User: My target is a protein from unclassified Betaproteobacteria containing a HicB-like antitoxin domain. The sequence may cover just one domain. Where does my nanobody sit on it?

Target: MDRPVVSLTAVFLKGKHGGYVGFVEELPNVNSQGQTIDEARDNLQRLAAVVFEEERAQSAELLEGKDVVREQFQVEIPRA

Starting nanobody: QVQLVESGGGLVQSGDSLRLSCTASGRIYSFAYVGWYRQAPGKRRELVADIDNQGNTYYADSVKGRFTISRDNTKDTVYLQMNSLKPEDTAVYYCNAYSPRYDVDYWGKGTQVTVSS

Predicted complex (target, then binder):
């Protein structure tokens, strides 16, 4: 069973205390660190997935007991 | 529109402990680094301690072994436990959060820590 995949833009820059900081241009709330860009990338992918799950869980908690409509929708991401 | 609110400062005696807290208006995992700087009169603001999203901590040499930084993402709060306080630790302590996406540091208003002999 394949999981959905979205293509996003990772950016890496030198960390304050050495190593690298990674972030996602499209998702301002996702950051990671690693000693190398490869490590920071792996950590960024893992944290992005966790943040998606945490934000969904937070939303469900805040909406508990409310009458809401949920739907899936698609959006094309403009080329940079 | 990020707000950082510090608490826990005060006047204490040499050798005492204090715990500083800083609560963010947003999620603290949105920042690459959260932590504490301090500024004593006539001195530059200096980094005391920070913590990143991987849980890695950094401490200034002057506070290693005495201060401990921690975070609680469920409360969007970062803590600085300050043990074995010295008069040299007297300063205004500022909470700081860094957003790499915007390349911006956010600052609290500061809390005074005064350590008497």
């Amino acid at each position: 069973m394949d999981r959905p995949v979205v293509s996003l833009t990772a950016v890496f820059l030198k960390g304050k205390h050495g190593g690298y900081v990674g972030f996602v241009e499209e998702l301002p709330n996702v950051n990671s660190q690693g000693q190398t860009i490869d490590e920071a990338r792996d950590n960024l992918q893992r944290l992005a997935a966790v943040v998606f799950e945490e934000e969904r869980a937070q939303s469900a908690e805040l909406l508990e007991g409310k009458d809401v409509v949920r739907e899936q929708f698609q959006v094309e991401i403009p080329r940079a | 529109q990020v707000q950082l609110v510090e608490s826990g400062g005060g006047l204490v005696q040499s050798g005492d402990s204090l715990r500083l807290s800083c609560t963010a208006s947003g999620r603290i995992y949105s920042f690459a680094y959260v932590g504490w700087y301090r500024q004593a009169p006539g001195k530059r603001r200096e980094l005391v301690a920070d913590i990143d999203n991987q849980g890695n901590t950094y401490y200034a040499d002057s506070v290693k072994g005495r201060f401990t930084i921690s975070r609680d993402n469920t409360k969007d709060t970062v803590y600085l436990q300050m043990n074995s306080l010295k008069p040299e630790d007297t300063a205004v302590y500022y909470c700081n959060a860094y957003s790499p996406r915007y390349d911006v540091d956010y600052w609290g208003k500061g809390t005074q820590v005064t350590v008497s002999s």

Reply: The site spans strand residues including Val21, Phe23 and Asn31 to Gln33, loop residues including Lys16, His17 and Pro28, and a helical face bearing Glu54 and Glu55. All structures and binding verdicts here come from computation, not experiment. Numbering is sequential along each chain, with no antibody scheme. Each candidate is built on the reference, the best design so far.

User: What do p.Gln54Asp and p.Thr57Pro do in CDR2?

Reply: Predicted binding is weaker. Binder Gln54 rests against target Gln33 and Asn43, whereas aspartate instead hydrogen-bonds to Ser32 and the Gln33 backbone. Position 57 has no lasting contact either way. Lost packing or a proline-strained backbone could be responsible.

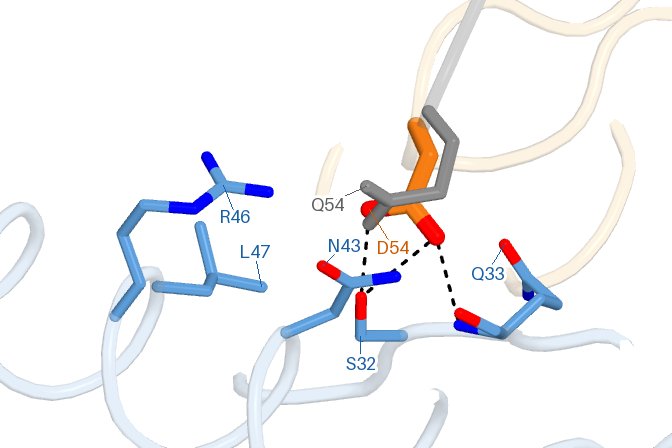
The edit p.Gln54Asp, old side chain gray and new orange, with target Ser32, Gln33 and Asn43 in blue. These views use one predicted model apiece and draw its polar contacts as dashes; the text follows the consensus of the predictions, so the two can differ.

User: How about p.Ser30Gly with p.Tyr98Asp?

Reply: The pair is predicted to be damaging. Glycine keeps the backbone hydrogen bond to target Asn31 but loses serine's contact with Asn29. Binder Asp98 gains a salt bridge to target Lys16, yet binder Pro100 leaves target Val21, Phe23 and Asn31, which may outweigh it.

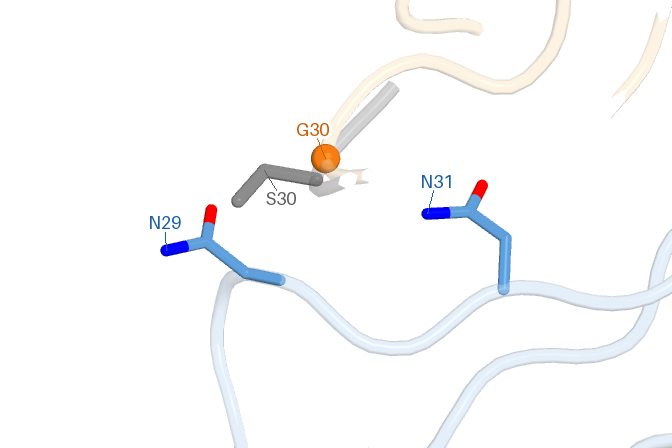
The edit p.Ser30Gly beside target Asn29 and Asn31.

User: And p.Tyr29Asn with p.Tyr98Val?

Reply: These are predicted to be tolerated, with no clear change, so the reference stays. Binder Tyr29 touches target Val51 and hydrogen-bonds to Glu55, while asparagine only grazes the target, as does Val98. New contacts elsewhere, such as binder Tyr102 against target Leu13, may compensate.

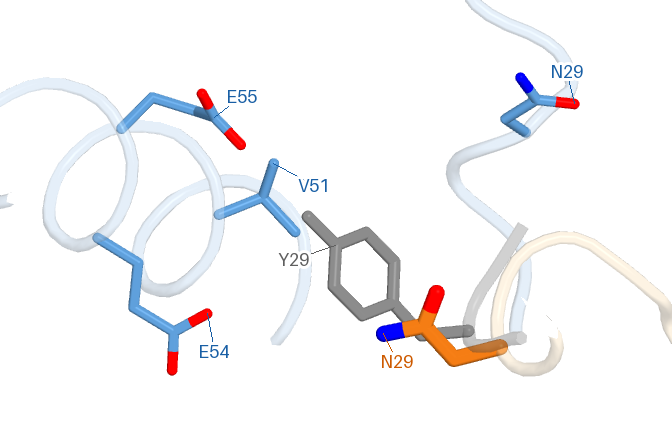
The edit p.Tyr29Asn near target Val51, Glu54 and Glu55.

User: What of p.Ala32Pro and p.Tyr102Arg?

Reply: Predicted binding is about the same, and neither edit is kept. Proline, which lacks an amide hydrogen, trades alanine's backbone bond to target Gln33 for contact with Val21 and Asn31. Arginine gives up tyrosine's contact with target Pro28. Gains and losses appear to balance.

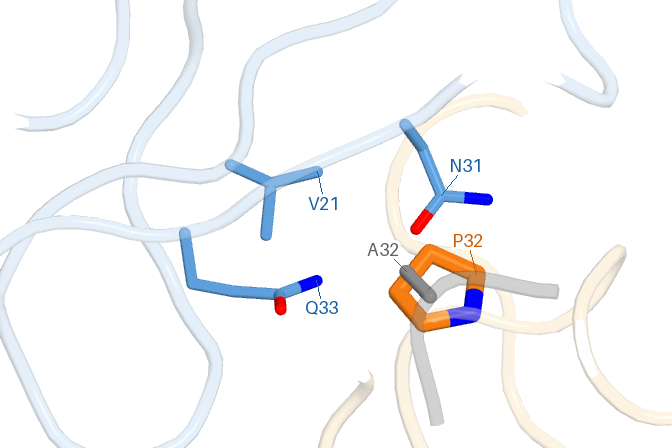
The edit p.Ala32Pro with target Val21, Asn31 and Gln33.

User: What happens with p.Tyr29Arg and p.Pro100Val?

Reply: Predicted binding is stronger, and this candidate becomes the reference. Arginine exchanges tyrosine's contacts with target Val51 and Glu55 for a salt bridge to Glu54 and a backbone hydrogen bond to Asn31. In CDR3, valine keeps target Val21 and Phe23 and meets Leu13 instead of Asn31. Opposite charges and a more hydrophobic patch both plausibly help, but neither edit is isolated.

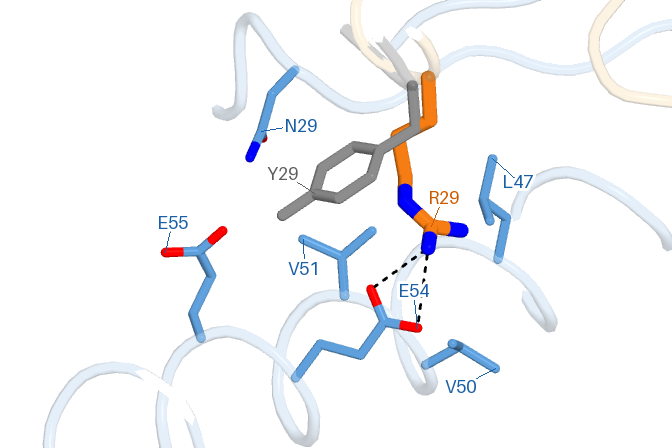
The edit p.Tyr29Arg facing target Val51, Glu54 and Glu55.

User: How do p.Ser30Tyr and p.Tyr58Leu fare?

Reply: They are predicted to be severely damaging. In the reference, binder Ser30 lies against target Asn29, and binder Tyr58 against target His17. The candidate cannot be placed reliably, so crowding by the new tyrosine is only a guess.

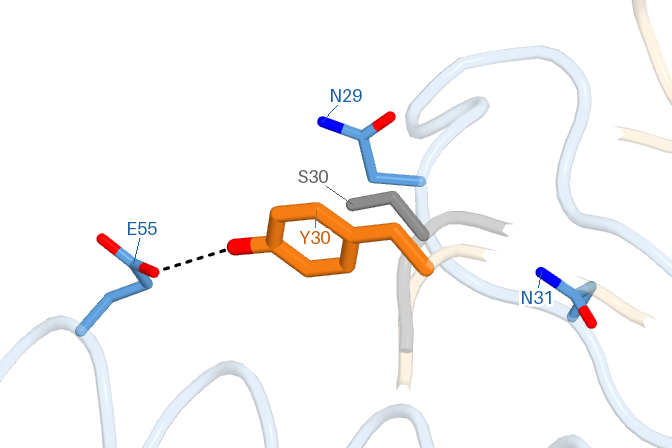
The edit p.Ser30Tyr near target Asn29, Asn31 and Glu55.

User: What about p.Phe31Asn with p.Asp50Glu?

Reply: Predicted binding is far weaker, with no trustworthy bound arrangement. Binder Asp50 forms a salt bridge with target Lys16 and a hydrogen bond with His17, and glutamate may be too long to reproduce them. Binder Phe31 hardly meets the target but might support its own loop.

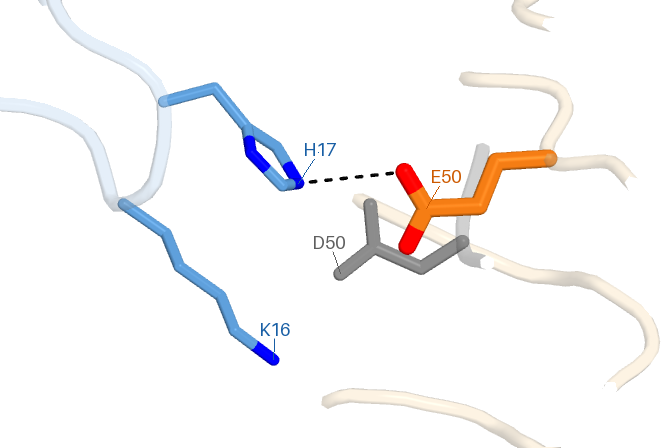
The edit p.Asp50Glu beside target Lys16 and His17.

User: And p.Ser30Thr plus p.Ala32Tyr?

Reply: This candidate is predicted to be highly damaging, and its placement is uncertain. The original small residues use their backbones to bond to target Asn31 and Gln33. Added bulk may keep CDR1 from approaching that strand.

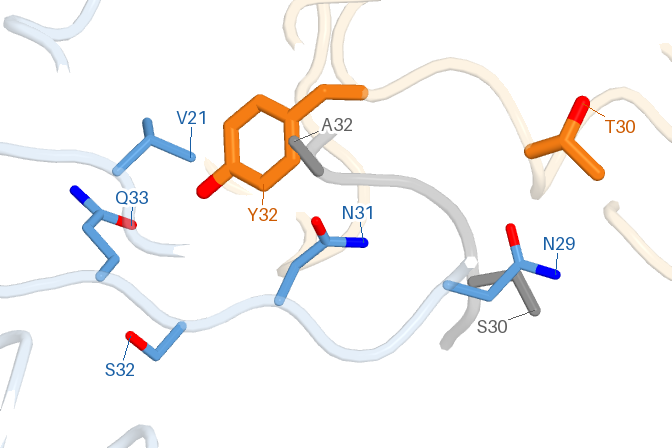
The edits p.Ala32Tyr and p.Ser30Thr with target Asn29, Asn31 and Gln33.

User: What follows from p.Arg29Asp and p.Gln54His?

Reply: Predicted binding is weaker. Aspartate loses arginine's salt bridge to target Glu54 and may be repelled by the acidic helix. Histidine retains glutamine's partners, target Ser32, Gln33 and Asn43, but neighbouring binder Asn53 loses its hydrogen bonds to the strand.

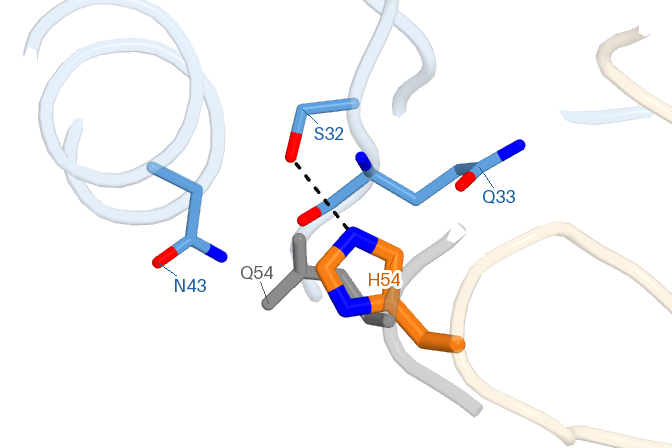
The edit p.Gln54His among target Ser32, Gln33 and Asn43.

User: How about p.Tyr33His with p.Tyr58Leu?

Reply: The combination is predicted to be very damaging. Binder Tyr33 lies along target Lys16 and bonds to its backbone, while binder Tyr58 meets target His17. Smaller side chains may cover this loop poorly, though no dependable complex emerges to show it.

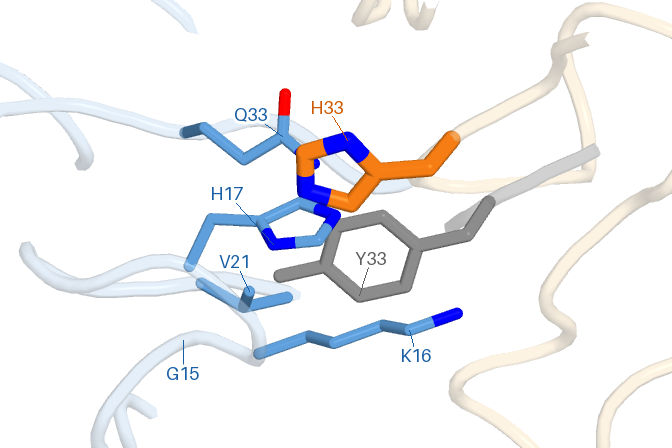
The edit p.Tyr33His near target Lys16, His17 and Val21.

User: What do p.Phe31Ile and p.Tyr58Trp give?

Reply: Much weaker predicted binding. Isoleucine skims target Asn31 as phenylalanine does, and tryptophan still meets His17. Elsewhere some contacts form and others vanish, including binder Val100 against target Phe23. The contacts do not clearly explain so large a drop.

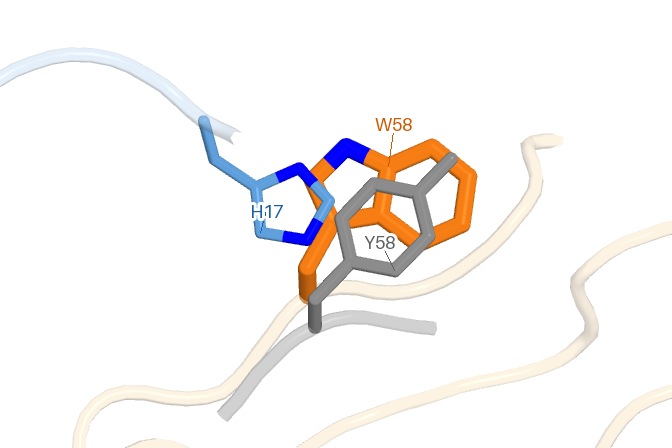
The edit p.Tyr58Trp beside target His17.

User: And p.Thr57Ala with p.Arg101Tyr?

Reply: The pair is predicted to be advantageous, and both edits enter the reference. Tyrosine keeps arginine's contacts with target Phe23, Glu25 and Pro28, including the hydrogen bond to the Glu25 backbone. Position 57 stays off the interface, and binder Gln54 gains a hydrogen bond to target Asn43. An aromatic ring may suit the phenylalanine and proline better, although either edit could contribute.

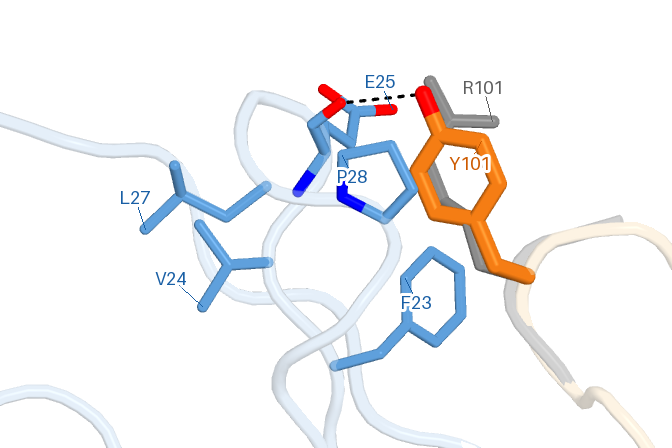
The edit p.Arg101Tyr with target Phe23, Glu25 and Pro28.

User: What about p.Arg27Tyr and p.Ala32Met?

Reply: Predicted binding is far weaker, and the nanobody finds no convincing position. Binder Arg27 only brushes the target helix, whereas Ala32 bonds through its backbone to target Gln33. Methionine may be too large there, as tyrosine may be.

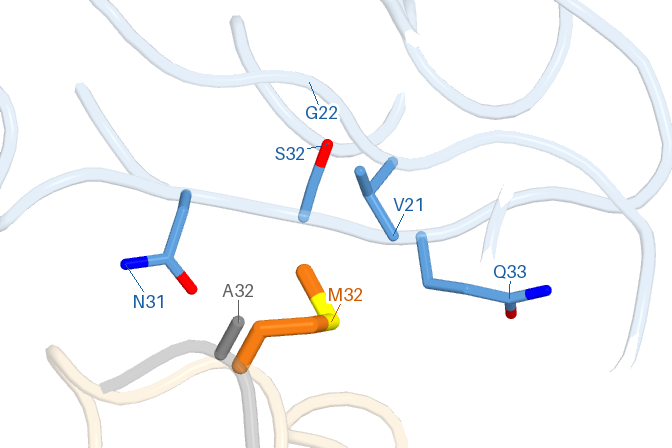
The edit p.Ala32Met near target Val21, Asn31 and Gln33.

User: How does p.Arg29Asn do with p.Asp50Leu?

Reply: Together they are predicted to be severely damaging. The reference residues form salt bridges with target Glu54 and Lys16, respectively, which neutral replacements cannot make. That is a plausible cause, but the candidate's structure is too uncertain to inspect.

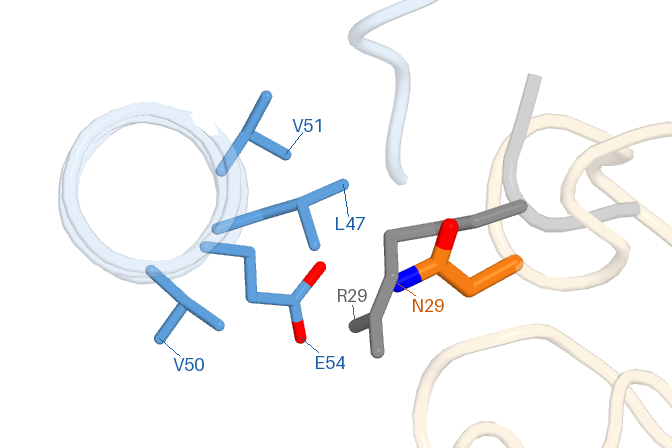
The edit p.Arg29Asn facing target Leu47, Val51 and Glu54.

User: What of p.Asn53Gly and p.Tyr101Arg?

Reply: Predicted binding is much weaker. Glycine keeps the backbone bond to target Gln33 but loses asparagine's hydrogen bonds to Asn31. Arginine has the same partners as tyrosine. Since earlier references accommodate Arg101, losing binder Asn53 probably matters, though the reversal may add to the cost.

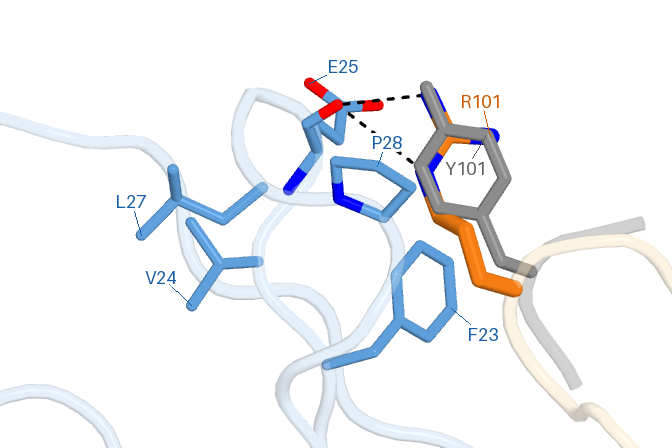
The edit p.Tyr101Arg with target Phe23, Glu25 and Pro28.

User: And p.Arg29Pro plus p.Tyr101Leu?

Reply: These are predicted to be highly damaging. Proline loses arginine's contacts with target Asn31, Leu47 and Glu54, and adjacent binder Ser30 releases target Asn29 and Asn31, suggesting a distorted CDR1. Leucine still reaches target Phe23 and Pro28 but no longer engages Glu25.

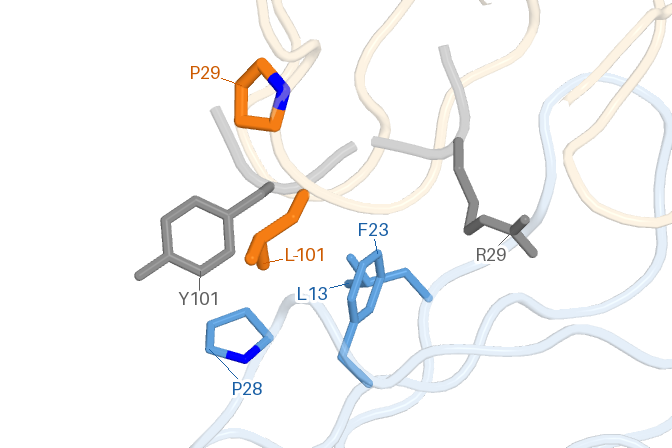
The edits p.Tyr101Leu and p.Arg29Pro with target Leu13, Phe23 and Pro28, the old binder overlaid on the new pose.

User: What happens with p.Arg29His and p.Asp52His?

Reply: Predicted binding is far weaker, without a reliable docking arrangement. Histidine is shorter than arginine and mostly neutral, so it probably pairs poorly with target Glu54. The other histidine might disturb the fit of binder position 52 against target Gln33.

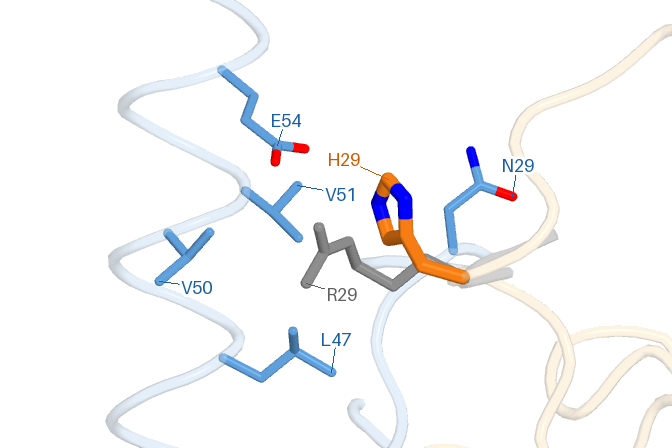
The edit p.Arg29His, overlaid on the earlier design's pose, near target Leu47, Val51 and Glu54.

User: How about p.Phe31Met with p.Asp52Glu?

Reply: The pair is predicted to be damaging. Methionine still grazes target Asn31 and glutamate still meets Gln33. Binder Gln54 loses its hydrogen bond to target Asn43, but otherwise the contacts offer little explanation.

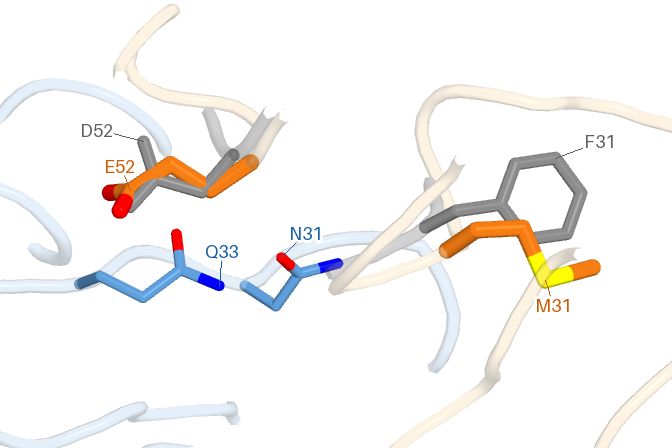
The edits p.Asp52Glu and p.Phe31Met beside target Asn31 and Gln33.

User: What do p.Ser30His and p.Asp50Gly do?

Reply: They leave predicted binding much weaker and the complex ill defined. Glycine removes the carboxylate that holds target Lys16 and His17. Histidine may not fit where serine hydrogen-bonds to target Asn29 and, through its backbone, Asn31.

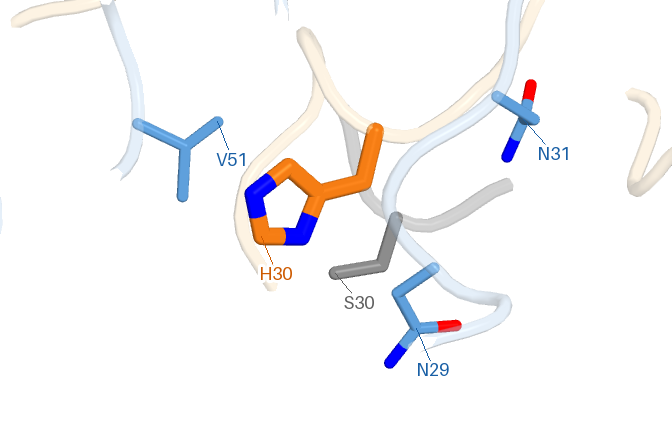
The edit p.Ser30His near target Asn29, Asn31 and Val51.

User: Which design comes out best overall?

Reply: The one carrying p.Tyr29Arg, p.Thr57Ala, p.Pro100Val and p.Arg101Tyr. Its predicted binding is far stronger than the starting nanobody's, with moderate confidence in the modelled interface.

Final nanobody: QVQLVESGGGLVQSGDSLRLSCTASGRIRSFAYVGWYRQAPGKRRELVADIDNQGNAYYADSVKGRFTISRDNTKDTVYLQMNSLKPEDTAVYYCNAYSVYYDVDYWGKGTQVTVSS

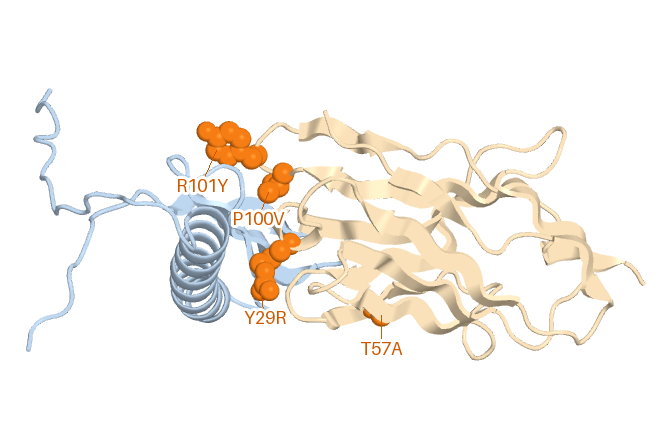
The whole final complex, target pale blue and binder pale orange, with side chains that differ from the start as orange spheres.

User: So what does this target want from a binder?

Reply: The predictions favor complementary charges: arginine at binder position 29 for target Glu54, and aspartate at 50 for target Lys16 and His17, with binder Tyr33 and Tyr58 around that same loop. Along the target strand from Asn31 to Gln33, they favor compact binder residues at 30 and 32, Asp52 alongside, and the hydrogen-bonding amides of Asn53 and Gln54. In CDR3, they favor hydrophobic Val100 and aromatic Tyr101 over the patch formed by target Val21, Phe23 and Pro28.

They argue against bulk at binder positions 30 and 32, against replacing Arg29, Asp50 or Asn53, and against assuming that Phe31 or Tyr58 can be swapped freely. Because every candidate carries paired edits, each preference at a single position remains an inference.